Designing a nanobody against a Gluconobacter PARP-type domain

Our target was a PARP-type domain-containing protein from Gluconobacter, with this sequence: MGFYSEKLVTPRKRHLCDACLKFINPVETYLRAAGVSDGDFWSGAYHPDCREWEVKANREEHGYFSDDWTPLHELVTECDEVLNNAPKSVRDRFKPAGDPA

We started from this nanobody, numbered sequentially along the chain: QVQLVESGGGVVQAGGSLRLSCAASGSKWRIFADAWYRQAPGNVRRLVAAIAVSTQIANYEDSVRGRFTISRDNAENTVSLQMNSLKPEDTAIYYCNVHTVNTRTGPYQQSWGQGTQVTVSS

Here is the predicted structure of the unmutated complex.
């Protein structure tokens, strides 16, 4: 049991997306998620589309009732279908050599 | 709670080099990414570089690409930032940051070091 919240934010500074590990630039809208799990505070920053896909991929890869969680950037290296089925905006962040040229 | 110890800061002339290190210990959750941030006087803390633990793929802010290299020693749980061709505008407090995942509950957490001063003189 824990507390969970999320909100869309327009940042003053650059953040690292916790799903794809690419930068979220200033003035991009991003998702801030935060909560308490087992008494520990946590927070993360995400491109909204990356977060949505990460949640879906984890449910498909681990099952709806699994406690397991794998960050999206790791899932895409473990299973080609995770990347192939992602929205284009998400897929583009995982192009070979790390970044779109 | 992760304990982070930064080292390697100091004063250097423009054009010089410094290597920052950050050792992580005591993490109860798996670290999946490391990052370096910097904060110049009167400014907000800004992301400089990040590296993925599993792939070793790195990303850099444009102003440091080609001059700075982030690397990670997974055996020692240590991340480093090699800073070459330093400029006065690189003067800042540099902070180590780790991103962790709790595989049983899913949420990510971040932890920060105390910072190390880098001063680049003309």
């Amino acid at each position: 049991m824990g507390f969970y919240s999320e909100k869309l934010v327009t940042p003053r500074k650059r953040h690292l997306c916790d799903a794809c590990l690419k930068f979220i630039n200033p003035v991009e809208t991003y998702l801030r998620a935060a909560g308490v799990s087992d008494g520990d505070f946590w927070s993360g920053a995400y491109h909204p589309d990356c977060r949505e896909w990460e949640v879906k991929a984890n449910r498909e890869e681990h099952g709806y009732f699994s406690d397991d969680w794998t960050p999206l950037h790791e899932l895409v290296t473990e299973c080609d279908e995770v990347l192939n089925n992602a929205p284009k905006s998400v897929r583009d962040r995982f192009k070979p050599a790390g970044d779109p040229a | 709670q992760v304990q982070l110890v930064e080292s390697g800061g100091g004063v250097v002339q423009a054009g010089g080099s410094l290597r920052l290190s950050c050792a992580a210990s005591g993490s109860k959750w798996r670290i999946f990414a490391d990052a370096w941030y910097r904060q110049a006087p009167g400014n907000v803390r800004r992301l400089v570089a990040a590296i993925a633990v599993s792939t070793q793929i790195a990303n850099y802010e444009d102003s440091v690409r080609g001059r700075f290299t982030i690397s990670r020693d997974n055996a020692e749980n240590t991340v480093s930032l090699q800073m070459n061709s330093l400029k006065p505008e690189d003067t800042a407090i540099y902070y180590c940051n780790v991103h962790t995942v709790n595989t049983r509950t899913g949420p990510y957490q971040q932890s920060w070091g105390q910072g190390t001063q880098v001063t680049v003189s003309s």

Every structure and binding effect you will meet here was predicted by computer, and none was measured in a laboratory.

Let's begin with T55Q/G106F. The nanobody's T55, in CDR2, only brushed the target's T77, and its G106, in CDR3, only brushed the target's W69. This design was predicted to bind far more weakly than the starting sequence, which remained our incumbent, the best design so far. No reliable pose emerged. Both side chains had grown, so crowding was plausible, as was the loss of glycine's flexibility.

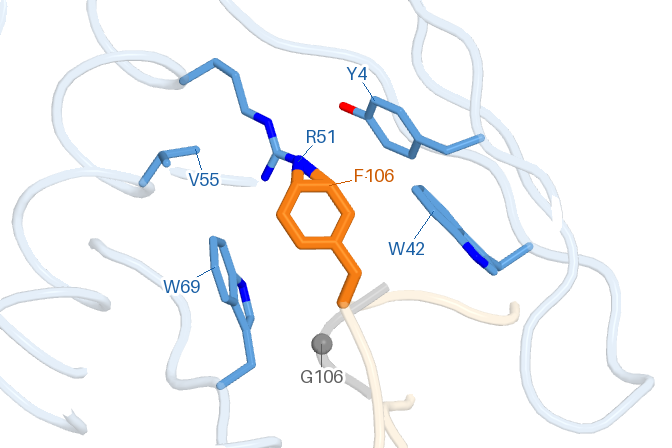
The G106F site with target residues including W42, R51 and W69; close-ups show the old side chain in gray, the new in orange and the target in blue. Dashes in these pictures mark polar contacts in a single prediction; the text goes by what most predictions agree on, which may be fewer bonds.

Next came A52S, at a CDR2 alanine that grazed the target's L21 and H73. Predicted affinity was essentially unchanged, and we kept the incumbent. The serine made a hydrogen bond to H73, and some CDR3 contacts were reshuffled. Perhaps the bond only repaid the cost of taking a hydroxyl out of water.

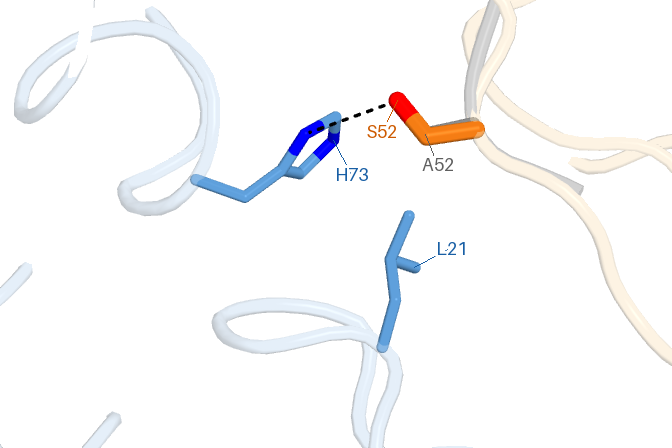
A52S with the target's L21 and H73.

F32V/H99N changed two well-connected residues. In CDR1, F32 lay against the target's D18, L21, P71 and H73, while in CDR3, H99 rested on the target's L16 and hydrogen-bonded to D18. The design was predicted to bind about as well as the incumbent, which stayed. Valine retained only P71, and asparagine retained only the bond to D18. New contacts elsewhere, from the nanobody's N59 to the target's K22 and its V101 to W69, may have compensated.

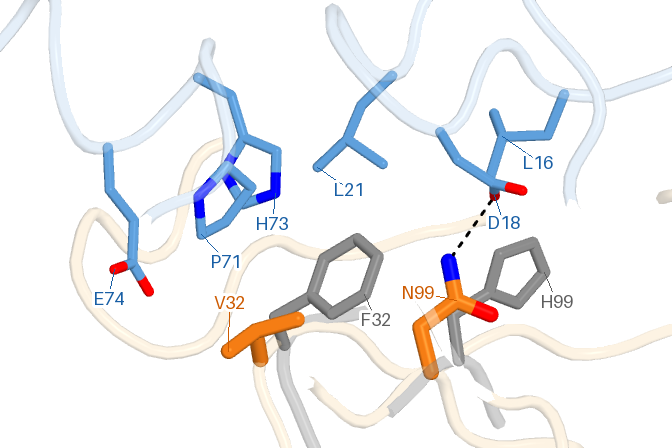
F32V/H99N with the target's L16, D18, L21, P71 and H73.

R104K/G106M took us to the middle of CDR3, where R104 leaned on the target's D67 and G106 just reached W69. Predicted affinity decreased, and we set the design aside. There was no dependable pose to inspect. Since lysine preserved the charge, and this was the second loss involving G106, you might suspect the glycine, but neither design changed it alone.

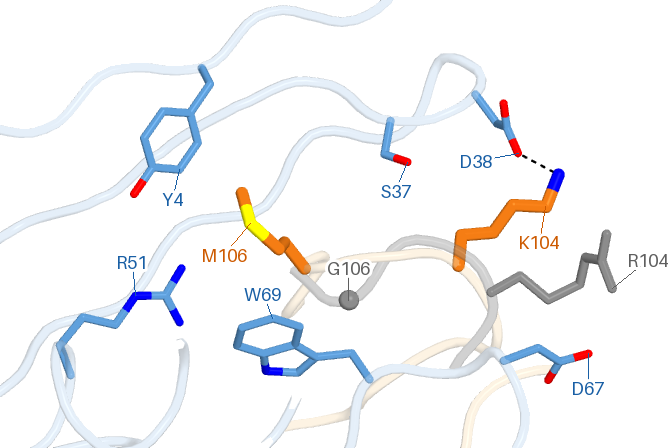
R104K/G106M with the target's S37, D38, D67 and W69.

F32N/Y108W again replaced the ring lying on the target's D18, L21, P71 and H73. It also replaced CDR3's Y108, which touched the target's D18 and Y46, hydrogen-bonded to E54 and W69, and paired backbone to backbone with S43. This one was predicted to bind worse than the incumbent and was dropped. Its placement was uncertain. Tryptophan might have been too bulky, or asparagine poorly suited to a partly nonpolar patch.

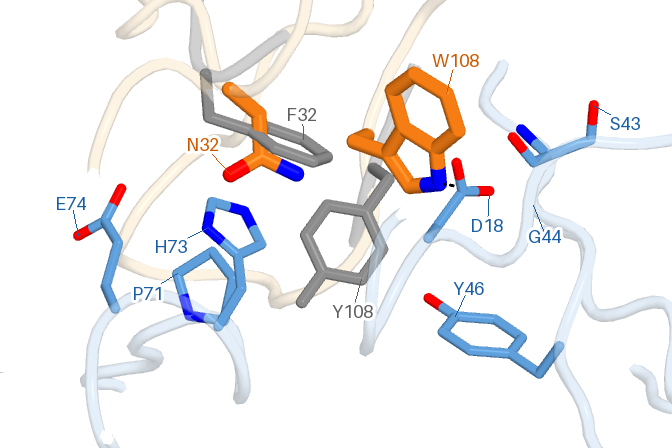
F32N/Y108W with the target's D18, S43, Y46, P71 and H73.

What about F32G alone, removing the whole side chain from that same four-residue target patch? Predicted affinity hardly moved, so the incumbent stood. Glycine barely reached the target's L21, H73 and E74, while the nanobody's A52 settled against L21 and its N59 against K22. Apparently the phenylalanine was dispensable despite all it touched, perhaps because CDR2 took up the slack.

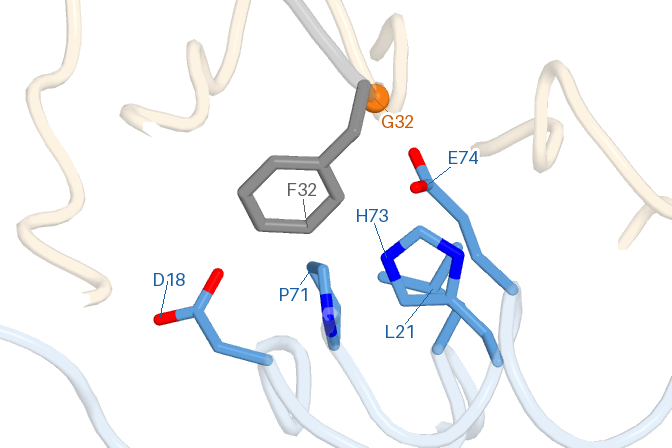
F32G with the target's D18, L21, P71, H73 and E74.

N102Y altered a CDR3 asparagine in only faint contact with the target's D38 and W69. The result was predicted to bind far worse, and we did not keep it. The complex could not be modelled with confidence. Here a single mutation was responsible, suggesting that the ring did not fit or that asparagine helped shape the loop. Light contact did not guarantee freedom to mutate.

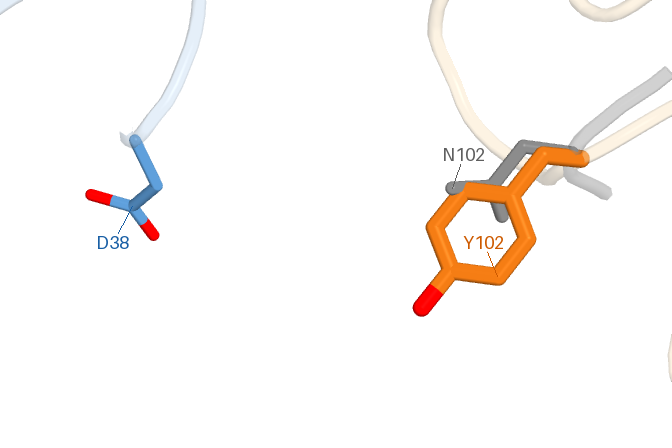
N102Y with the target's D38.

Y108K returned to the tyrosine that engaged the target's D18, S43, Y46, E54 and W69. We saw no real change in predicted affinity, and the incumbent held. Lysine only skimmed the target's W42 and S43 and formed no salt bridge. The contacts did not explain why giving up so much cost so little.

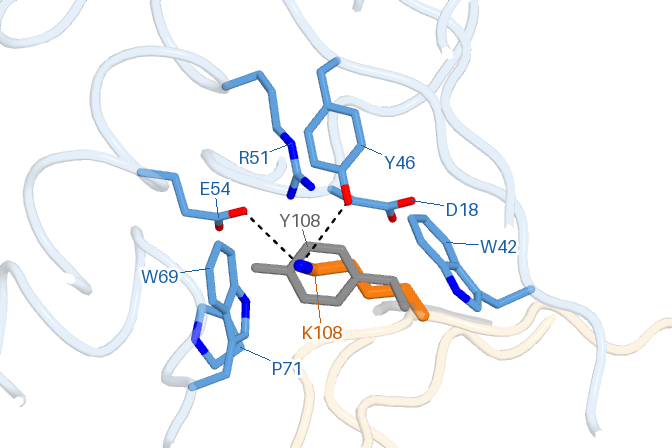
Y108K with the target's D18, W42, Y46, E54 and W69.

Then came F32Y/S54K. F32, you'll remember, covered the target's D18, L21, P71 and H73, and CDR2's S54 sat just within reach of the target's H73 and E74. This design was predicted to bind more tightly and became the incumbent. Tyrosine kept its ring on D18, P71 and H73 and added a hydrogen bond to D18. Lysine lay along E74 and formed a salt bridge with E78, a natural match for that acidic helix. Either or both could have supplied the gain. CDR3 shifted too, with the nanobody's P107 moving onto D18 as Y108 left it.

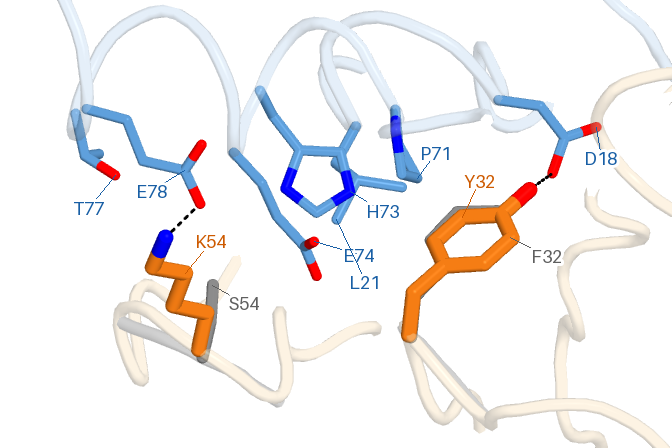
F32Y/S54K with the target's D18, P71, H73, E74 and E78.

On that background we tried N59W/T105S. In CDR2, N59 hydrogen-bonded to the backbone of the target's L21 and rested on F23, while CDR3's T105 now touched the target's W42. Predicted affinity decreased sharply, and the design was discarded. With no trustworthy pose, I can only suggest that tryptophan disrupted a close fit to the target's backbone, though the serine may have contributed.

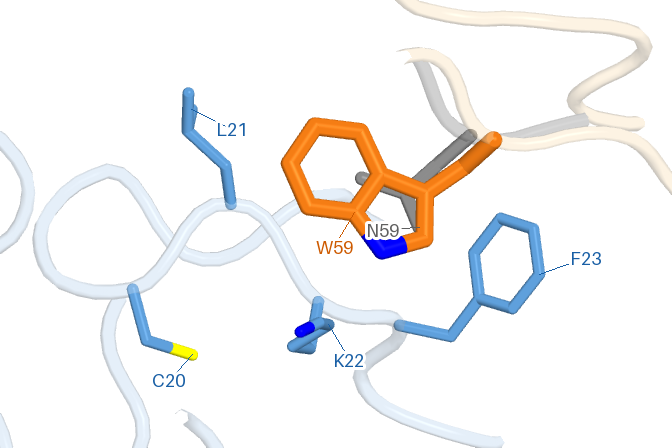
The N59W site with the target's L21, K22 and F23.

V101F/T105Q enlarged two CDR3 residues, V101 against the target's W69 and P71, and T105 against its W42. The design was predicted to bind much like the incumbent, which we retained. Phenylalanine touched the same two residues as valine, glutamine moved to the target's S37, and the nanobody's Y32 lost its contact with P71. The extra bulk seemed to rearrange the interface without adding to it.

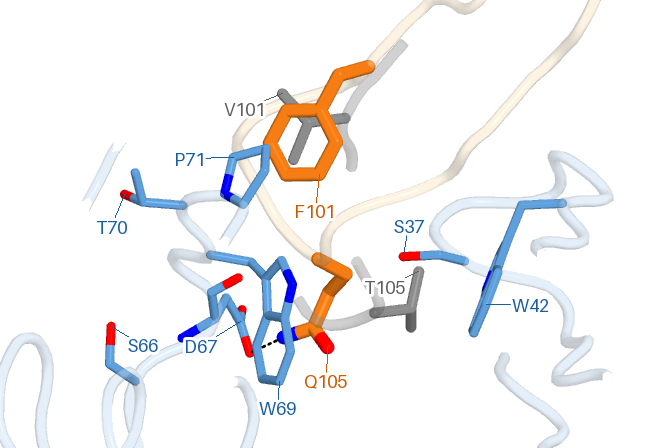
V101F/T105Q with the target's S37, W42, W69 and P71.

In K54Y/T55H, we replaced the CDR2 lysine that lay on the target's E74 and paired with E78, along with the threonine that grazed T77. This design was predicted to bind much more weakly, so the incumbent stayed. No convincing pose was found. Removing a positive charge beside two glutamates offered one explanation, but this was also the second large loss involving a bigger residue at position 55.

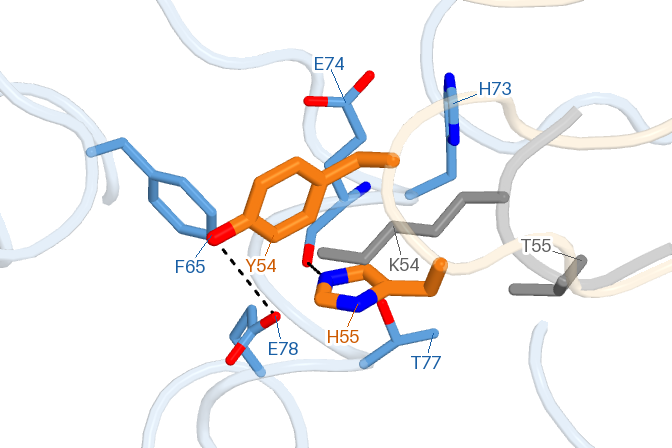
K54Y/T55H with the target's E74, T77 and E78.

Now consider Y108R. In the incumbent, this CDR3 tyrosine had come to lie on the target's D40 and W42, with a hydrogen bond to D40. Predicted affinity increased, and we carried the mutation forward. Arginine formed a salt bridge with D40, and the neighbouring P107 gained contacts with the target's W42 and G44 and a backbone hydrogen bond to S43. Charge alone may not have been the reason, since lysine had made no difference earlier. Arginine's broader hydrogen-bonding group, or the changed background, could have mattered.

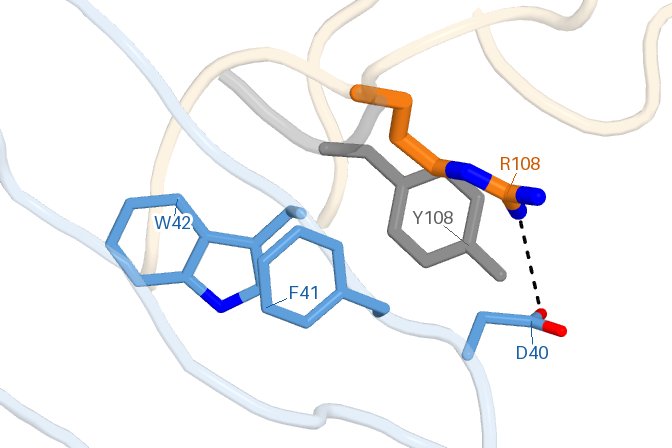
Y108R with the target's D40, F41 and W42.

T103S/P107G trimmed two CDR3 residues. T103 made only glancing contact with the target's D67, D68 and W69, whereas P107 pressed against its D18, W42, G44 and Y46 and shared that backbone bond with S43. The design was predicted to bind far more tightly and took over as incumbent.

Serine rested on D68 and made a backbone hydrogen bond with W69, while glycine only brushed S37 and W42. The nanobody's W29 and N102 gained contact with S37, and N102 bonded to D38, although a few framework and CDR2 contacts disappeared. R108 now occupied much of the proline's former site and formed a salt bridge with the target's E54. A more flexible loop may have seated itself better, but we could not divide the credit between the mutations.

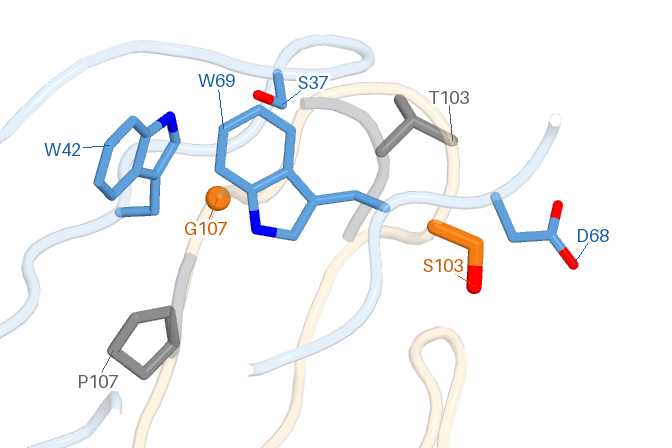
T103S/P107G with the target's S37, W42, D68 and W69, the old binder laid onto the new pose.

N102K/T105S changed two CDR3 residues that both touched the target's S37. T105 also hydrogen-bonded to it, and N102 to the target's D38. Predicted affinity decreased, and we stayed with the incumbent. Yet lysine made a salt bridge with D38 and hydrogen bonds to S37, and serine kept its own bond. Meanwhile, both serine and the nanobody's W29 lacked the earlier packing on S37, and its R104 lost a salt bridge to D38. The lysine may simply have displaced an existing partner.

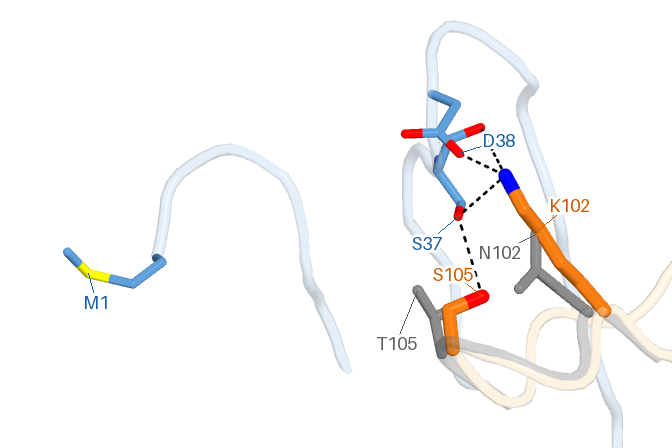
N102K/T105S with the target's S37 and D38.

D34A/H99G combined a CDR1 aspartate that had no stable target contact with the CDR3 histidine that touched the target's L16 and bonded to D18. It was predicted to bind far worse and was not kept. Neither new residue held a steady contact. Losing the bond to D18, which asparagine had preserved earlier, was a plausible cause, though D34 might have supported the nanobody's own structure.

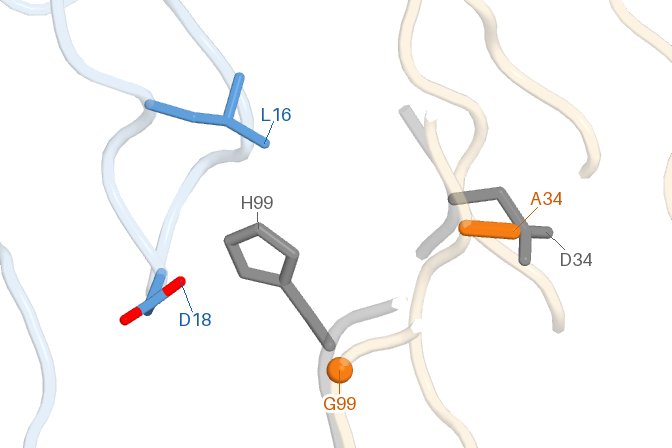
D34A/H99G with the target's L16 and D18.

The best design overall therefore carried F32Y/S54K/T103S/P107G/Y108R. It had a confidently modelled interface and was predicted to bind far more tightly than the start.

Here is its sequence: QVQLVESGGGVVQAGGSLRLSCAASGSKWRIYADAWYRQAPGNVRRLVAAIAVKTQIANYEDSVRGRFTISRDNAENTVSLQMNSLKPEDTAIYYCNVHTVNSRTGGRQQSWGQGTQVTVSS

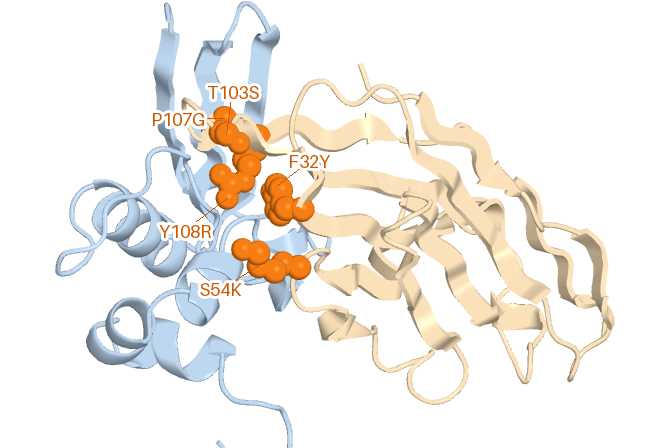
The whole final complex, with the target in pale blue, the binder in pale orange and side chains that differ from the start as orange spheres.

So what did this target want? The predictions favored positive side chains facing its acidic residues: the nanobody's K54 at E78 and R108 at E54, alongside K28 at D40, R30 at E74 and R104 at D38. They favored hydrogen-bonding side chains at nanobody positions 32 and 99 for the target's D18, although position 32 tolerated even glycine. The nanobody's A33, L47 and A50, never varied, provided nonpolar cover around the target's L16, L21 and F23, with N59 bonding to the backbone of L21.

In CDR3, the predictions favored small S103 and G107 together, with N102 and T105 retained against the target's S37, and backbone hydrogen bonds from S103 to the target's W69 and from R108 to its S43. They disfavored tyrosine at nanobody position 102 and, with less certainty because the mutations came in pairs, larger residues at 55, 59 and 106, lysine at 102, serine at 105, and stripping down D34 and H99. Above all, they favored a loop that fitted as a whole, since an extra hydrogen bond or salt bridge did not by itself ensure tighter predicted binding.